Designing a minibinder against flatworm dihydropteridine reductase

How do you cover a mostly nonpolar patch that also holds unpaired backbone groups? This site on dihydropteridine reductase from Platyhelminthes has a strand edge lying between helices, with histidines and charged residues around the rim. A binder has to offer hydrogen bonds to the strand while fitting its side chains against the helices.

Target sequence: MELTWKQSVWSSSIASAIATKHLASGGLLVLSGAESALNGTPNMLGYGMAKAAVHHLTKSLAMKGSGLPNSCDVTAILPIILDTPMNRKWMPNADRSTWTPLEFVAQLFHKWIDNSDRPTSGSLIKLVTKDGQTECISV

Starting binder, 64 residues: QDFELFSKLDFIPVDVKIPEDDLKKLGVSNSPVYKTPDGKTHMILIKDEDGEVDAVILGRLKEN

Predicted complex (target, then binder):
């Protein structure tokens, strides 16, 4: 529980510092949030706190004065569950019709690199998958 | 997670150094850097201690 707080918040803070120093105009920082942390997480107190802090950081970085240049954007993706080899290993019997394909995420980043349909800076973007179809929903 | 993402983005691993001192000061020692095949866009994966990707930096890196 406590390890999740330190690991996720720390790595996100490091990423923001690197982006602030090295990312040129038009760049994008993407942070890893979680859809579940938009509400309370009674079974995962540390995880939920860490991801809520990442959501807060995303909003804060987009604001003037944060240190992130106004010419750069920041957003967070908030998956429910990604279809990864690790998640398949941990949940081999789960119904994967609601798992977000990594291919969708890759295509999304490719589009955002080209500044096509890029979210407003500071946005939290839920990834909701039903029957293999993924929707991006701005929170 | 990140290995599947690499193949879908058609990114190529590169030896572009982010200054090692900046990474060491922040306690992160191994952030892979990738480029698009045309060399114009970088992707930097920031991993936590468990190897999970917590952030992705997308775009051009400033020239020193």
């Amino acid at each position: 529980m406590e390890l999740t707080w330190k690991q996720s918040v720390w790595s996100s803070s490091i990423a923001s510092a690197i982006a602030t120093k090295h990312l040129a105009s038009g760049g994008l920082l993407v942070l890893s949030g979680a859809e579940s942390a938009l509400n309370g997480t009674p079974n995962m107190l540390g995880y939920g706190m860490a991801k809520a802090a990442v959501h807060h950081l995303t909003k804060s970085l987009a604001m003037k004065g944060s240190g992130l240049p106004n010419s750069c954007d920041v957003t967070a993706i908030l998956p429910i569950i990604l279809d990864t080899p690790m998640n398949r290993k941990w949940m081999p019997n789960a119904d994967r019709s609601t798992w977000t394909p990594l291919e969708f995420v890759a295509q999304l980043f490719h589009k955002w690199i080209d500044n096509s349909d890029r979210p407003t800076s500071g946005s939290l973007i839920k990834l909701v998958t039903k029957d293999g179809q993924t929707e991006c929903i701005s929170v | 997670q990140d290995f599947e993402l690499f193949s879908k983005l058609d990114f190529i691993p590169v030896d572009v150094k982010i200054p090692e001192d900046d990474l060491k000061k922040l306690g992160v020692s191994n952030s892979p850097v990738y480029k698009t095949p045309d060399g114009k866009t970088h992707m930097i994966l920031i991993k936590d201690e468990d190897g999970e990707v917590d952030a992705v930096i997308l775009g051009r890196l400033k020239e020193n």

All structures here are computer models, and the effects on binding are predicted from them rather than measured. Each design puts a mutation into the parent, meaning the best binder so far, and is compared with it.

1. D54→N leaves predicted affinity about the same, so the starting binder remains the parent. On the binder's third strand, the asparagine hydrogen-bonds to the backbone of target Q7, where the aspartate bonded to target S11. Packing on S11 and backbone pairing with target S32 persist, suggesting that the negative charge is dispensable.

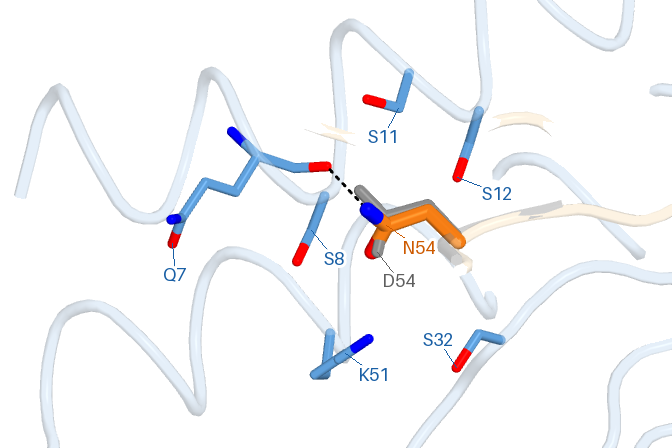
D54→N with target Q7, S11 and S32 among the residues drawn, showing the old side chain in gray, the new one in orange and the target's residues in blue. Throughout, dashed lines are the polar contacts of just the one model drawn; the text follows the consensus of the predictions, so the two can differ.

2. L9→M, in the binder's first helix, makes no real difference to the prediction and is dropped. Leucine rests on target A106 and H110, methionine on A106 and F109. One flexible nonpolar side chain seems to stand in for the other.

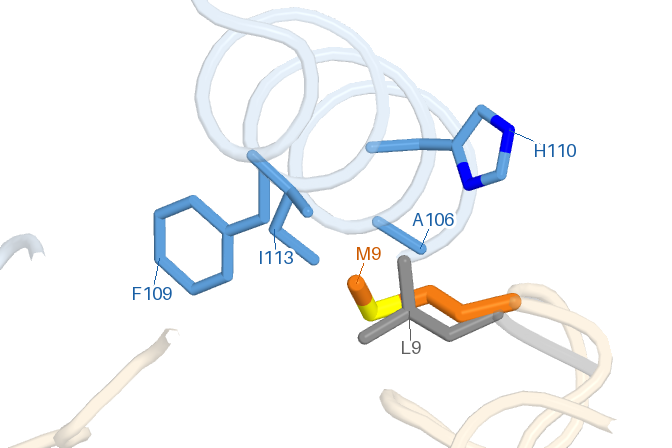
L9→M beside target A106, F109, H110 and I113.

3. L61→N is predicted to bind worse and is discarded. This loop leucine lies against target H22, whereas asparagine finds no lasting partner. Binder R60 gains a salt bridge to target D114 but loses its backbone bond to target A24, so the leucine may help hold the whole loop in place.

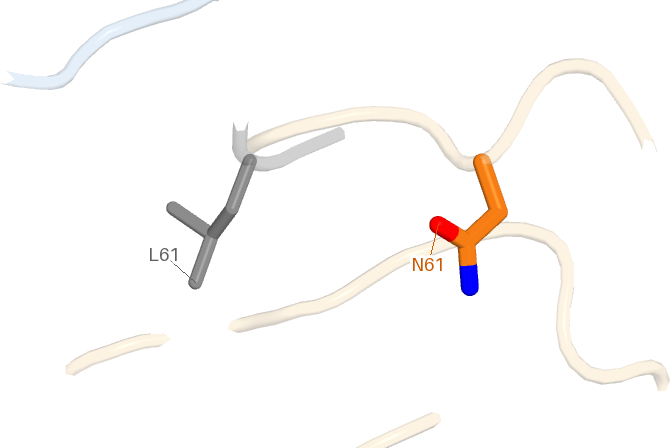
L61→N, with the old binder overlaid on the new pose and no target residue near enough to draw.

4. P19→V comes out far ahead in the prediction and becomes the parent. Both residues sit in the binder's second helix and pack against target H22, so the contacts alone don't explain the gain. Valine restores a backbone NH and lifts proline's ring constraint, which may let the helix settle better while keeping a nonpolar surface against the histidine.

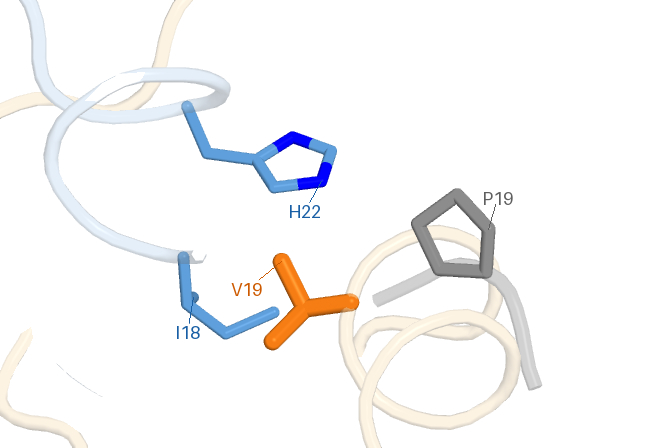
P19→V near target I18 and H22, with the old binder superimposed on the new pose.

5. With R60→M, predicted binding holds level and the parent stays. This loop position bonds to target A24 through its backbone, which methionine does just as arginine did. That probably explains why losing the charge matters so little.

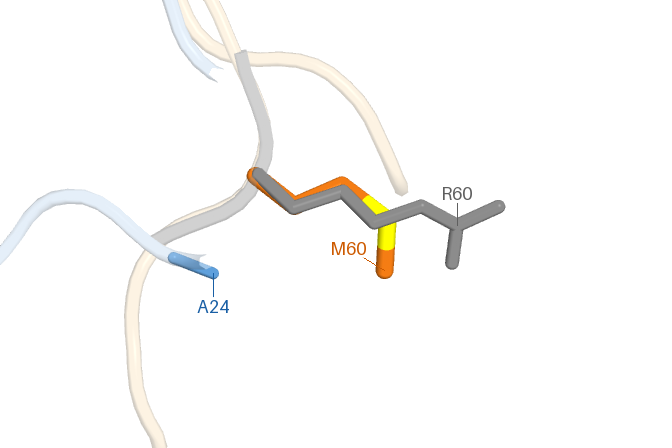
R60→M next to target A24.

6. L23→E is predicted to destabilize the complex and is not kept. The leucine, in the binder's second helix, packs on target I18. Glutamate reaches target I14 as well, but a carboxylate is a poor partner for isoleucines, which is the likely cost. Binder V19 also leaves target H22, and binder E20 replaces D22 in the salt bridge to target K21.

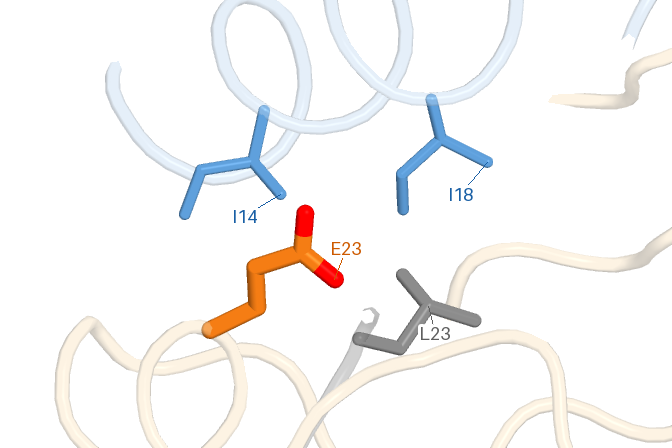
L23→E with target I14 and I18, the old binder laid over the new pose.

7. L9→K neither helps nor hurts in the prediction, so leucine stays. In the current parent it touches target A106 and Q107, while lysine makes no consistent contact. Binder F6 picks up target F109, perhaps compensating. Together with the methionine result, this suggests a tolerant position.

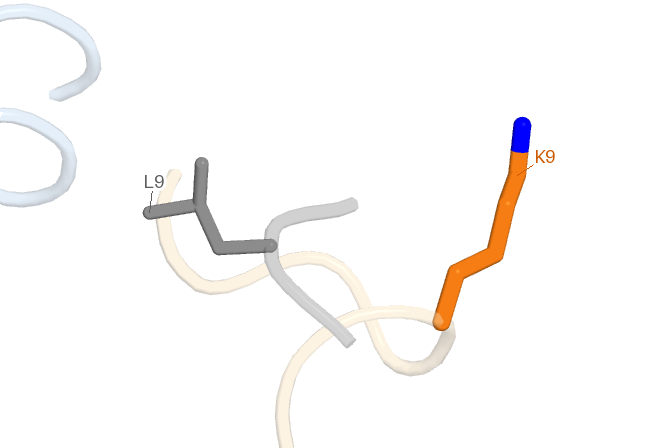
L9→K, with the old binder overlaid on the new pose and no target residue within drawing range.

8. L5→F ties with the parent in the prediction and is set aside. From the binder's first helix, leucine covers target L102, E103 and A106, and phenylalanine swaps E103 for V105. There appears to be room for a ring, but no reward for it.

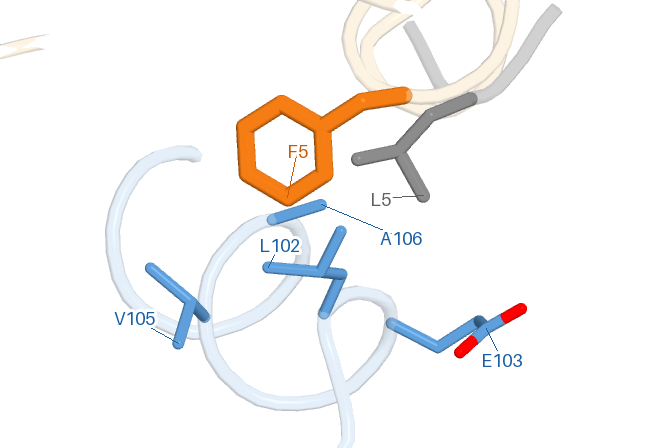
L5→F against target L102, E103, V105 and A106.

9. K47→Q has little effect on predicted affinity, and the parent is unchanged. Either side chain, on the binder's second strand, only grazes target S11, so there is presumably little to gain or lose.

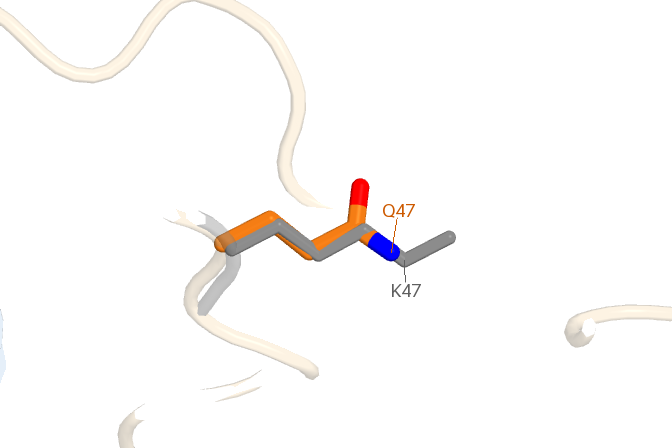
K47→Q, with no target residue close enough to be shown.

10. For L5→M, the modelled interface is about as good as before, and leucine is retained. Methionine meets the same target residues, L102, E103 and A106. All the nonpolar side chains tried at this position seem to serve equally.

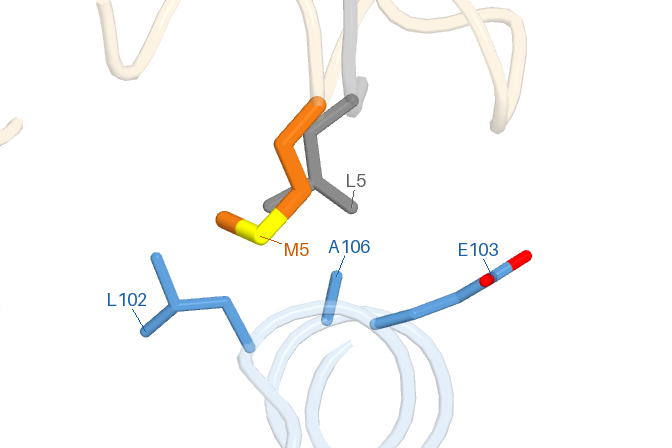
L5→M alongside target L102, E103 and A106.

11. T41→I is predicted to bind much like the parent and is not carried forward. This loop residue leans on target I113 in both versions. Isoleucine keeps threonine's branching and removes its hydroxyl, but the more hydrophobic pairing brings no evident benefit.

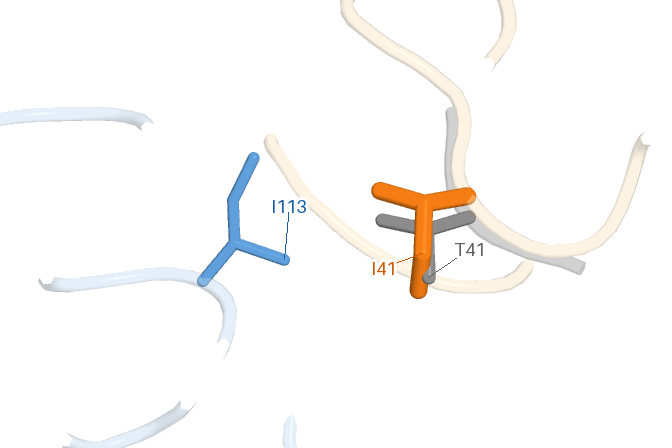
T41→I beside target I113.

12. With F11→L, predicted affinity rises, and this design is the new parent, carrying V19 and L11. In the loop after the binder's first helix, both side chains pack on target H110 and I113, while binder L5 loses touch with target A106. The contacts offer no clear reason, though leucine may fit here more easily than a rigid ring.

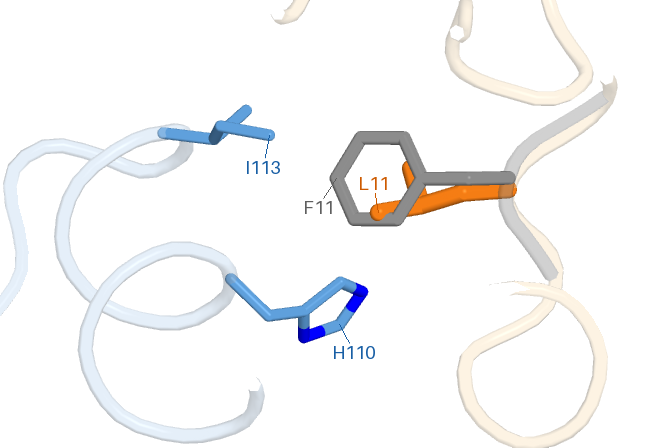
F11→L with target H110 and I113.

13. I57→V comes out behind in the prediction, so isoleucine stays. From the binder's third strand it reaches target I18, A19 and L23. Valine, a carbon shorter, keeps A19 and L23 but no longer reaches I18, and binder L11 loses target I113. The smaller residue probably leaves this hydrophobic pocket underfilled.

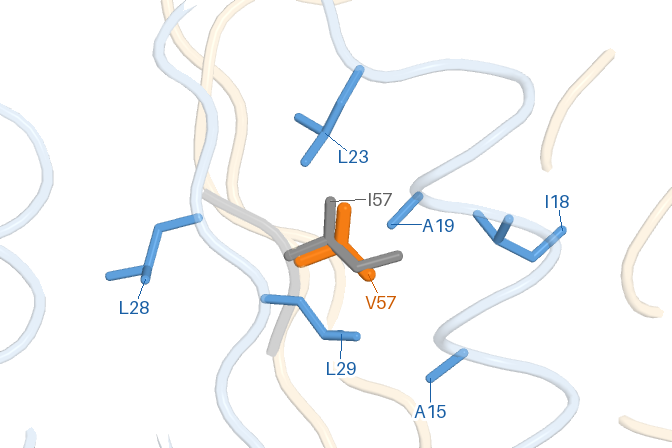
I57→V among target A15, I18, A19, L23, L28 and L29.

14. D48→Y is predicted to bind far worse and is abandoned. The loop aspartate only brushes target Q7, whereas tyrosine presses on target K6, W10, S11 and I14. Meanwhile the binder's first helix rearranges its contacts, with L5, F6 and L9 losing target E103, A106 and Q107, respectively. The ring may win its new contacts at the expense of the overall fit.

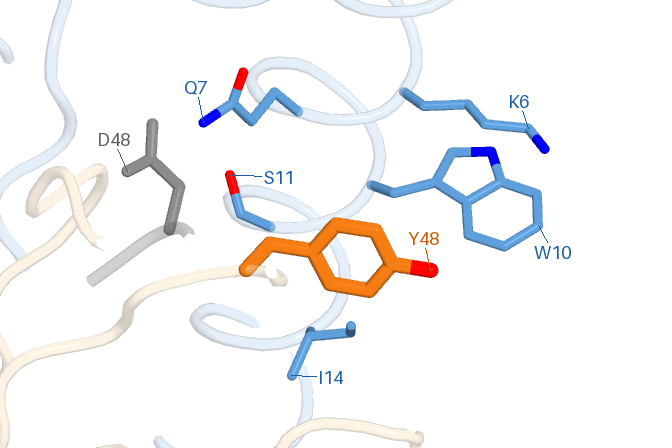
D48→Y near target K6, Q7, W10, S11 and I14.

15. K62→I leaves predicted binding essentially unchanged and is not adopted. Near the binder's C-terminus, isoleucine gives up lysine's hydrogen bond to the backbone of target T20. It keeps the backbone pairing with target H22 and the packing on target H22, L23 and A24, which apparently need no charge.

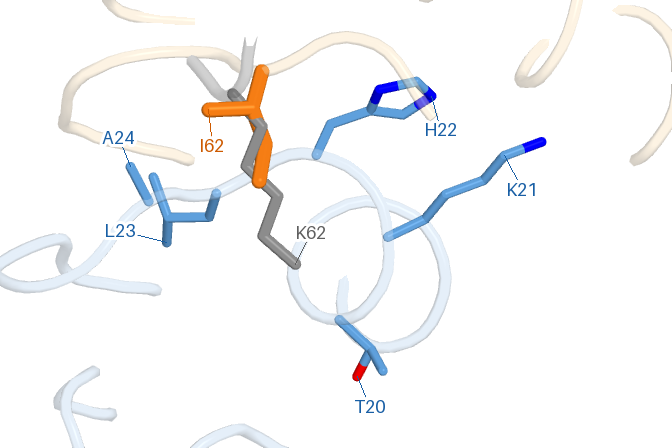
K62→I with target T20, K21, H22, L23 and A24.

16. On V19→N, the modelled interface deteriorates sharply, and valine is kept. Valine packs against target H22, but asparagine hardly touches it, and binder L9 comes away from target Q107 and H110. Proline also packed on H22, so valine's advantage may lie in combining nonpolar contact with an ordinary backbone.

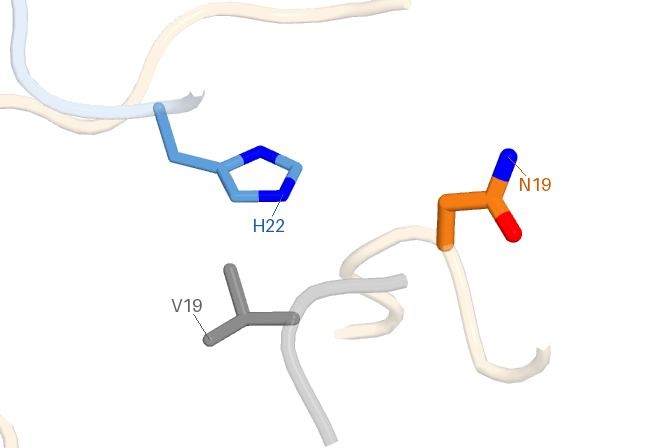
V19→N beside target H22, with the old binder superimposed on the new pose.

17. M43→L draws level with the parent in the prediction and is left out. Methionine, on the binder's second strand, packs on target F109, while leucine only skims F109 and I113. Binder V56 and L58 also contact F109, which may make the loss easy to absorb.

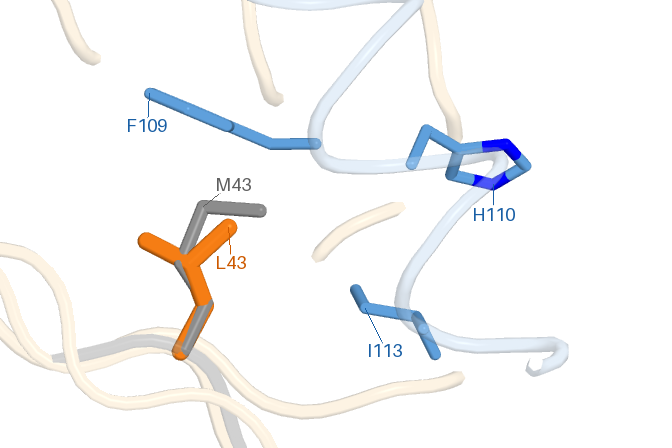
M43→L near target F109, H110 and I113.

The best binder overall is design 12, with P19→V + F11→L. It is predicted to bind far better than the start, and its interface is modelled with confidence.

Final sequence: QDFELFSKLDLIPVDVKIVEDDLKKLGVSNSPVYKTPDGKTHMILIKDEDGEVDAVILGRLKEN

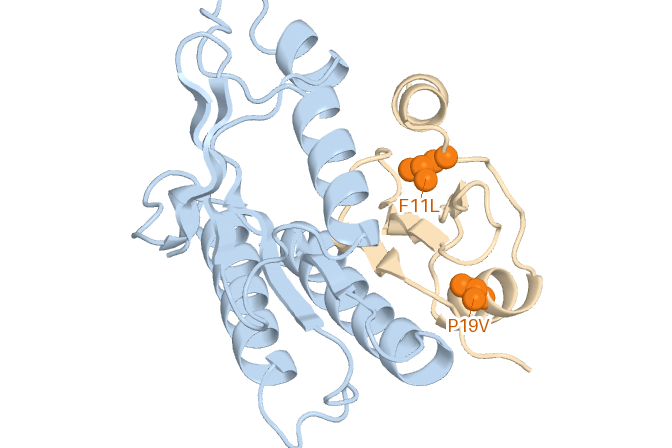
The whole final complex, with the target in pale blue, the binder in pale orange and the side chains that differ from the start as orange spheres.

So what does this target want? The modelled interface centers on strand pairing, with binder D54, V56 and L58 bonded through their backbones to target S32, V30 and L28, continued by binder R60 and K62 against target A24 and H22. The substitutions tried at binder positions 54, 60 and 62 preserve those bonds and are tolerated.

Around that strand, the predictions favor well-fitted aliphatic side chains. On one flank they prefer binder V19 and L61 against target H22, and binder L23 and I57 against target I18. On the other they prefer leucine to phenylalanine at binder position 11, facing target H110 and I113. Binder positions 5, 9, 41, 43 and 47 are indifferent to the changes tried.

Going by the predictions, avoid proline or asparagine at binder position 19, glutamate at 23, asparagine at 61, a shorter side chain at 57 and a bulky ring at 48, even though that ring touches more of the target.